The binder covers a surface of aspartate/glutamate leucyltransferase where strands bearing aromatic and aliphatic side chains adjoin a second hydrophobic patch of helices and loops, with charged residues around the rim. The binder is a minibinder of 84 residues.

Target sequence: MFYRHTEDSNCGYLPNLQSNSIFIDPDSEPSLDQLNLLHLQGFRRSGKLVYRPQCPECNACHSSRIINADFRASKNQKKAIKRNLDIRLRWVEAEFNEEHYQLYQHYIAQRHQNGEMFPASRDQYKGFLIEGHGTHKFLELRDSENSLIGCCVVDIFYDGLSAIYSYFDPEQAKRSLGRFIVLALISQGQEMGLPYTYLGYWIKNSSKMNYKADYQPLEVFDGETWRKLISNETK

Starting binder sequence: SNKERLENLSPEEKKKIINYFYTAIMAKEGVIAKENQEDFEENLLKFLRQRISEETFEEKLEEFGLIGEVKNMLISLAKVYISR

Initially, binder helix 5 lies across target Phe23, Leu49 and Tyr51, while helix 2 and the following loop meet target Phe118, Pro119 and Phe128. All structures and effects on binding described here come from computation, not experiment. Each step edits the reference, meaning the best design so far.

The first step, Ser76→Ile in helix 5, scores below the starting design. Isoleucine keeps serine's contact with target Phe23 and adds Asn20 and Ser21, but distant binder residues lose their hold on target Met117 and Pro119. The branched side chain may gain local packing by unsettling the other patch.

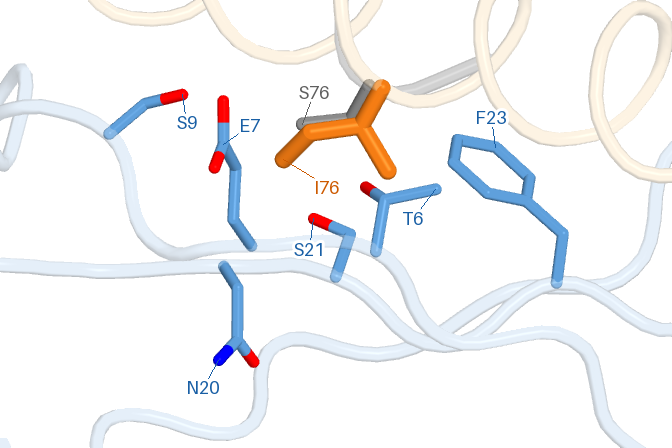
Ser76→Ile is shown with the old side chain gray, the new one orange, and target residues including Asn20, Ser21 and Phe23 blue. Dashes in these pictures mark polar contacts in a single prediction; the text goes by what most predictions agree on, which may be fewer bonds.

Met26→Arg + Gly30→Ser + Met73→Phe is predicted to be damaging. In the binder loop, arginine hydrogen-bonds to target Tyr165 but gives up methionine's packing against Phe118 and Gln124. Serine remains marginal, and phenylalanine in helix 5 keeps the same partners. A backbone hydrogen bond to target Met117 also disappears, and no single edit can be blamed.

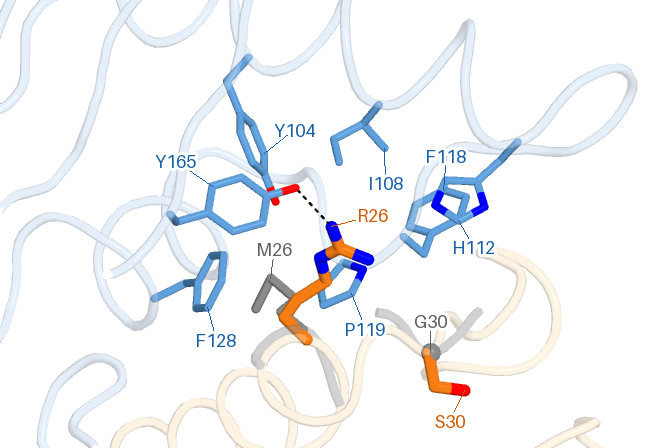
Met26→Arg and Gly30→Ser appear with target Phe118, Pro119, Phe128 and Tyr165.

With Thr23→Ile + Met26→Ala + Ala27→Arg, the design scores far below the reference. Isoleucine loses threonine's hydrogen bond to the target Gly127 backbone, and alanine retains only Phe128 among methionine's partners. Arginine reaches target Ser46 and Tyr51, bringing charge into a largely hydrophobic area. Any of these changes could contribute.

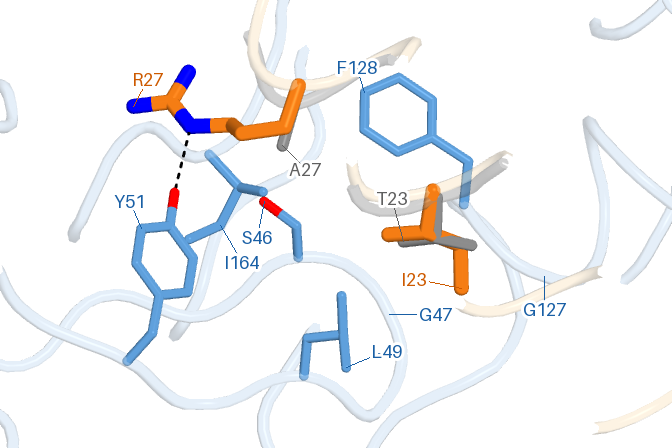
Thr23→Ile and Ala27→Arg are drawn with target Ser46, Tyr51, Gly127 and Phe128.

Glu69→Leu, in helix 5, is predicted to be severely damaging. Glutamate hydrogen-bonds to the backbone of target Gly12 and rests against Gly12 and Tyr13. A leucine side chain cannot make that bond, which suggests a lost polar anchor, although the variant cannot be placed reliably on the target.

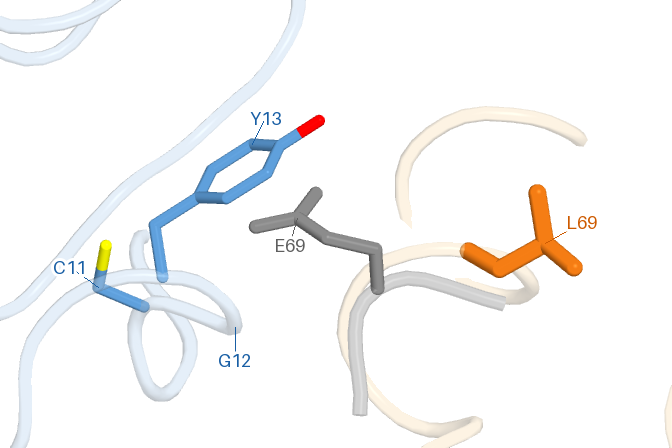
Glu69→Leu is overlaid on the earlier pose beside target Cys11, Gly12 and Tyr13.

Ser83→Arg scores about level with the reference. Serine, at the end of helix 5, hydrogen-bonds to target Arg4, whereas arginine finds no lasting partner. This peripheral bond appears dispensable, and the edit is not kept.

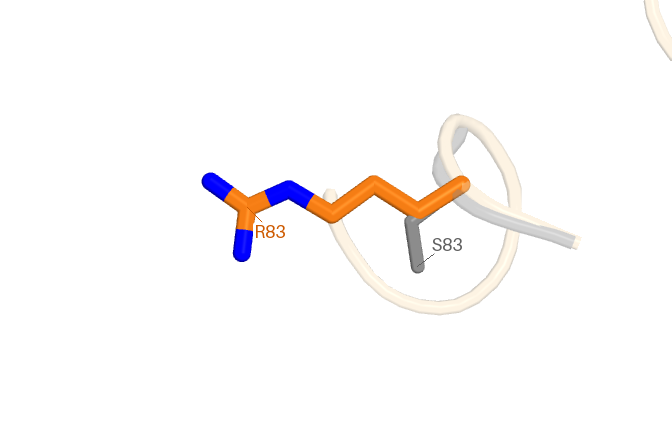
Ser83→Arg is shown with the old binder laid onto the new pose and no target residue near enough to draw.

The next step, Val80→Arg, scores below the reference. Valine in helix 5 fits against target Arg4, Phe23 and Pro26; arginine gains a salt bridge to Asp25 but leaves Phe23. An ion pair at the rim seems a poor substitute for compact hydrophobic packing.

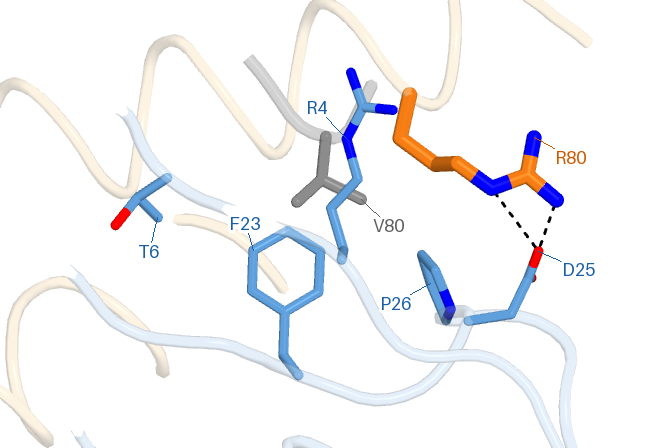
Val80→Arg is seen among target Arg4, Phe23, Asp25 and Pro26.

Tyr20→Asp, in helix 2, is predicted to be tolerated. The ring's packing against target Pro26, Lys48 and Leu49 is lost, and the new carboxylate lies near the like-charged target Asp27. New contacts between binder Asn19 and target Asp123 may compensate, but the result is not readily explained. The reference keeps tyrosine.

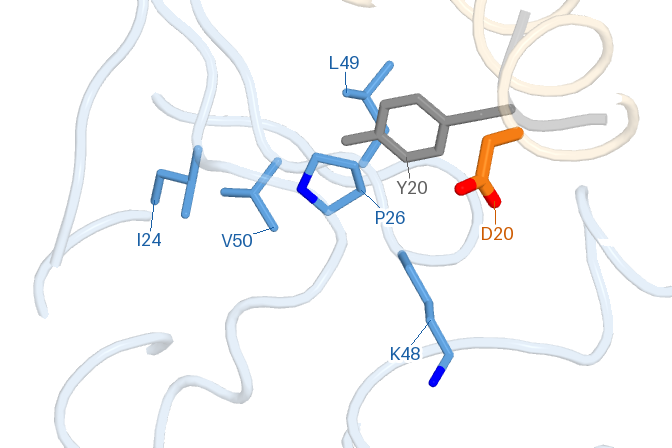
Tyr20→Asp appears beside target Pro26, Lys48 and Leu49.

Lys16→Tyr + Ala27→Leu + Ser76→Leu scores far below the reference. Beforehand, the lysine only grazes target Asp27, the alanine grazes Ser46 and Phe128, and the serine lies against Phe23. All three side chains grow, so crowding is plausible, but the variant has no dependable pose in which to locate the cause.

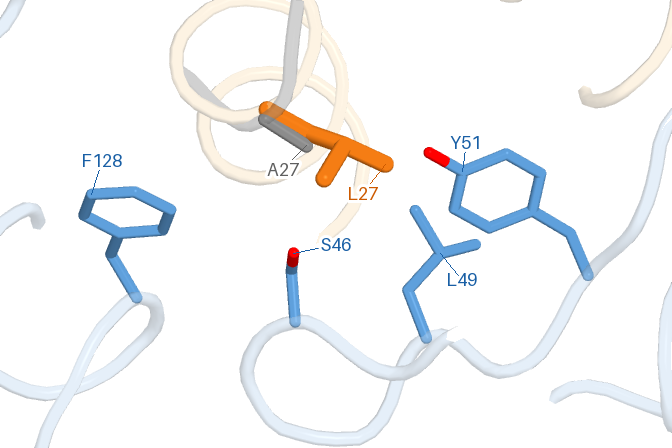
Ala27→Leu is superimposed on the earlier pose with target Ser46, Leu49, Tyr51 and Phe128.

Ala27→Val alone is predicted to be strongly damaging. Valine reaches target Leu49 and Tyr51, yet the surrounding binder loop loses its salt bridge to target Arg111 and its backbone bond to Met117. This position probably needs a small residue to seat the loop, consistent with the combinations that put arginine or leucine here.

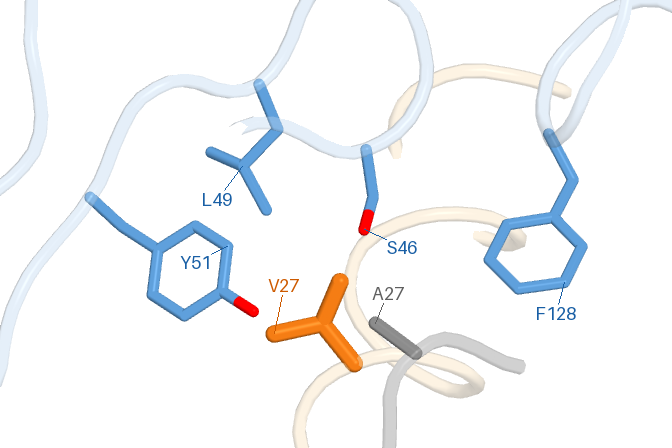
Ala27→Val is drawn with target Ser46, Leu49, Tyr51 and Phe128.

Leu77→Ile, in helix 5, scores above the reference and is carried forward. Isoleucine stays on target Phe23 but releases Leu49. Elsewhere, binder Ala27 now meets target Tyr51 and binder Lys15 and Asn19 pack against target Asp123, while some loop contacts with target Arg111 and Pro119 lapse. Moving the side-chain branch closer to the backbone may let the binder settle better, since local contacts alone do not explain the gain.

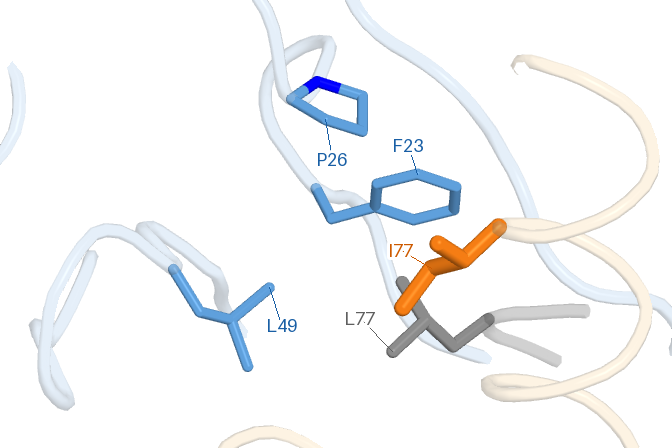
Leu77→Ile is shown against target Phe23, Pro26 and Leu49.

On this new reference, Ala33→Lys is predicted to be tolerated. The loop alanine has no stable partner, and lysine reaches target Gly115. Laying a flexible side chain against a glycine apparently adds little, and the reference is unchanged.

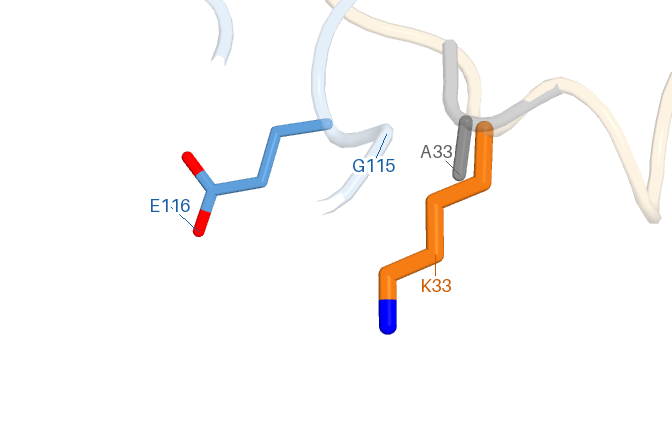
Ala33→Lys appears next to target Gly115 and Glu116.

At the neighbouring loop position, Ile32→Leu scores below the reference. Isoleucine packs against target Phe118, whereas leucine only brushes Met117 and Phe118. Because the two are isomers of similar hydrophobicity, shape is the likely cause.

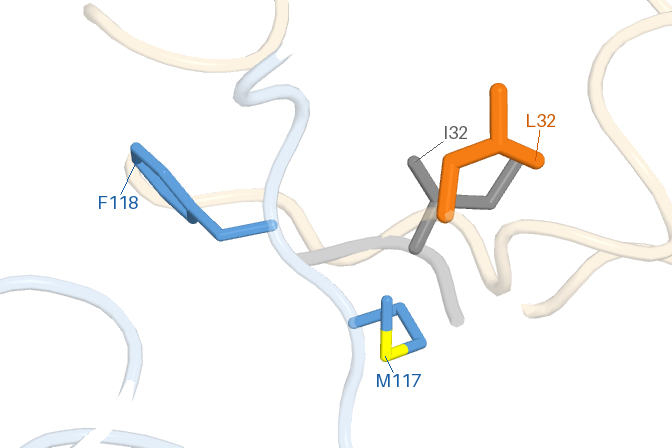
Ile32→Leu is seen with target Met117 and Phe118.

Gly68→Asp scores on a par with the reference and is not retained. Glycine scarcely reaches target Ser9, while aspartate hydrogen-bonds to Asn10. Binder Lys34 gains a backbone bond to target Glu116, but binder Glu69 loses a bond to target Ser19, so these polar changes may cancel.

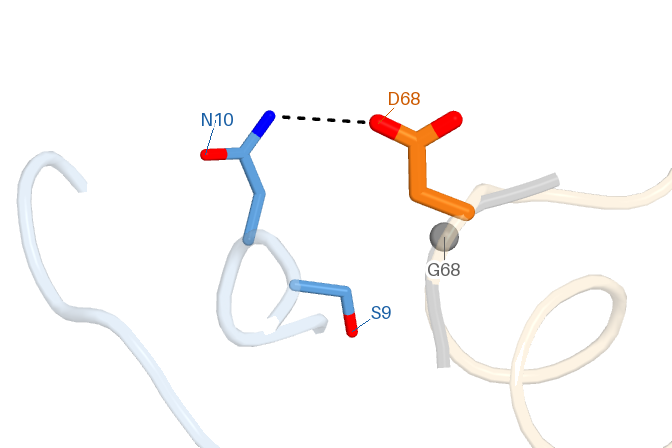
Gly68→Asp is drawn beside target Ser9 and Asn10.

Arg84→Thr, at the binder's C-terminus, is predicted to be tolerated. Arginine forms salt bridges with target Asp25 and Asp27, while threonine merely skims Arg4. Such terminal ion pairs may be worth little in competition with water. Arginine stays in the reference.

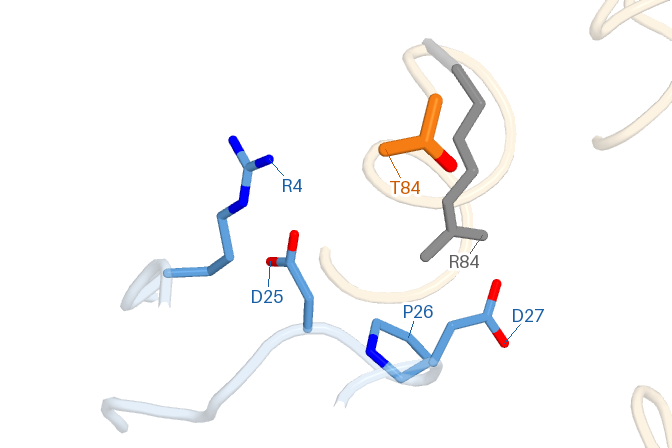
Arg84→Thr is shown with target Arg4, Asp25, Pro26 and Asp27.

The loop edit Gly30→Pro is predicted to be damaging. Neither residue makes more than glancing contact with target Phe118, but binder Thr23 loses its interactions with target Gly127 and Phe128 while gaining a bond to Ser46. Proline restricts the backbone, so the cost probably arises through loop conformation.

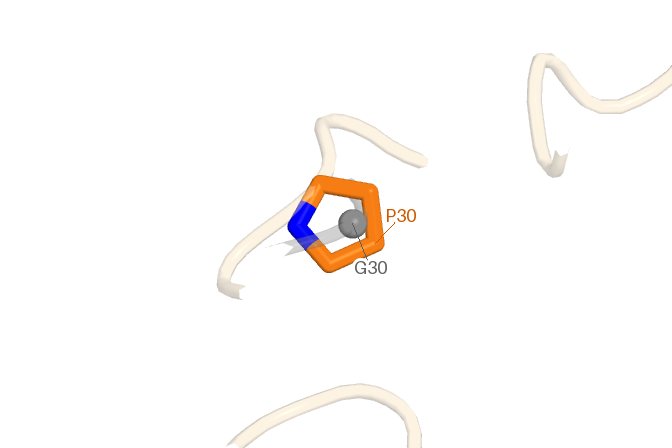
Gly30→Pro appears with no target residue close enough to be drawn.

Met26→Pro is predicted to be advantageous, and the variant becomes the reference. Methionine touches target Phe118, Pro119 and Phe128; proline keeps only Phe128, and the pose shifts. Binder Thr23 gains a backbone hydrogen bond to target Ser46 and packing against Gly47, while binder Tyr22 replaces Lys15 and Asn19 against target Asp123. Proline may favor this seating by constraining the loop just after helix 2. Smaller size is a less convincing reason, since alanine also kept only target Phe128 and fared badly, albeit alongside other edits.

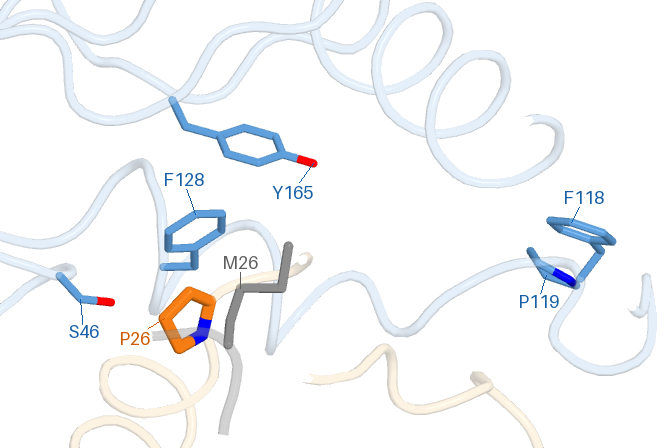
Met26→Pro is seen among target Ser46, Phe118, Pro119 and Phe128.

Thr23→Gly + Ala33→Lys + Arg84→Lys scores above the reference, and all three edits are kept. Glycine sheds threonine's contacts with target Gly47, Lys48 and Gly127 but preserves the bond from its own backbone to Ser46. Binder Ala24 now reaches target Leu49, perhaps because helix 2 can approach more closely. Binder Lys33 packs against target Phe118, where alanine had only faint contacts nearby, and binder Lys84 maintains the terminal salt bridges. No edit is isolated in this pose, so the gain belongs to the set.

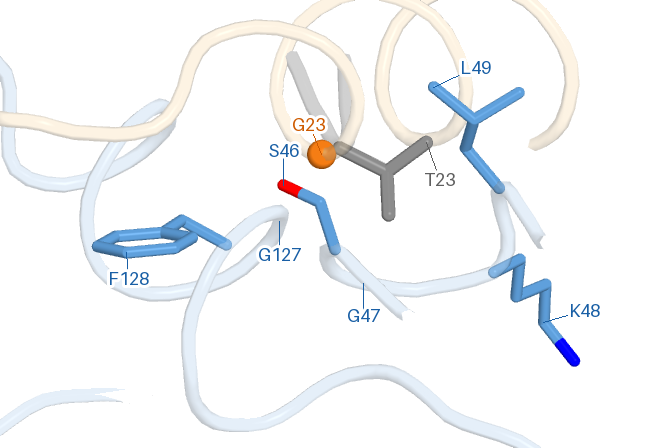
Thr23→Gly is drawn with target Ser46, Gly47, Lys48, Leu49 and Gly127.

The best design overall carries Thr23→Gly + Met26→Pro + Ala33→Lys + Leu77→Ile + Arg84→Lys. It scores far above the start, and its interface is predicted with confidence.

Final binder sequence: SNKERLENLSPEEKKKIINYFYGAIPAKEGVIKKENQEDFEENLLKFLRQRISEETFEEKLEEFGLIGEVKNMLISIAKVYISK

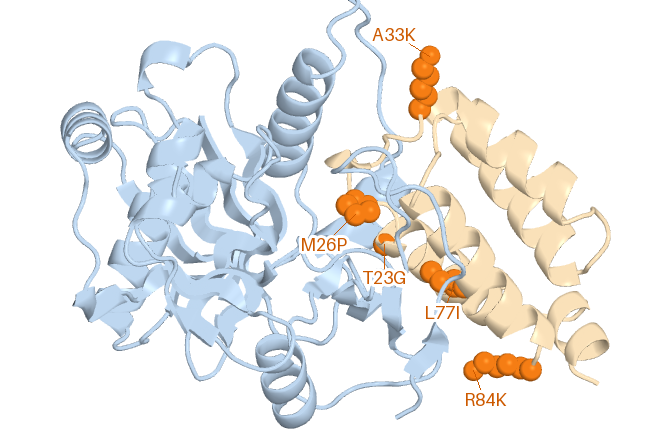
The final complex has the target in pale blue, the binder in pale orange, and side chains that differ from the start as orange spheres.

The predictions favor a binder that covers target Phe23 with Met73, Ser76, Ile77 and Val80, a mostly hydrophobic face with a small residue at position 76. Beside this face, they favor binder Glu69 as a hydrogen-bond partner for target Gly12 and Ser19.

At the other patch, they favor a closely fitted helix end and loop. Binder Gly23 bonds to target Ser46, binder Pro26 and Ala27 cover target Phe128, and the backbones of binder Gly30 and Ile32 bond to target Gln124. Binder positions 20, 33, 68, 83 and 84 appear more permissive. The predictions argue against enlarging binder Ala27, making Glu69 hydrophobic, and placing proline at 30, leucine at 32, isoleucine at 76 or arginine at 80. On this surface, they tend to favor side chains that let both patches seat together over larger ones that merely add local contacts.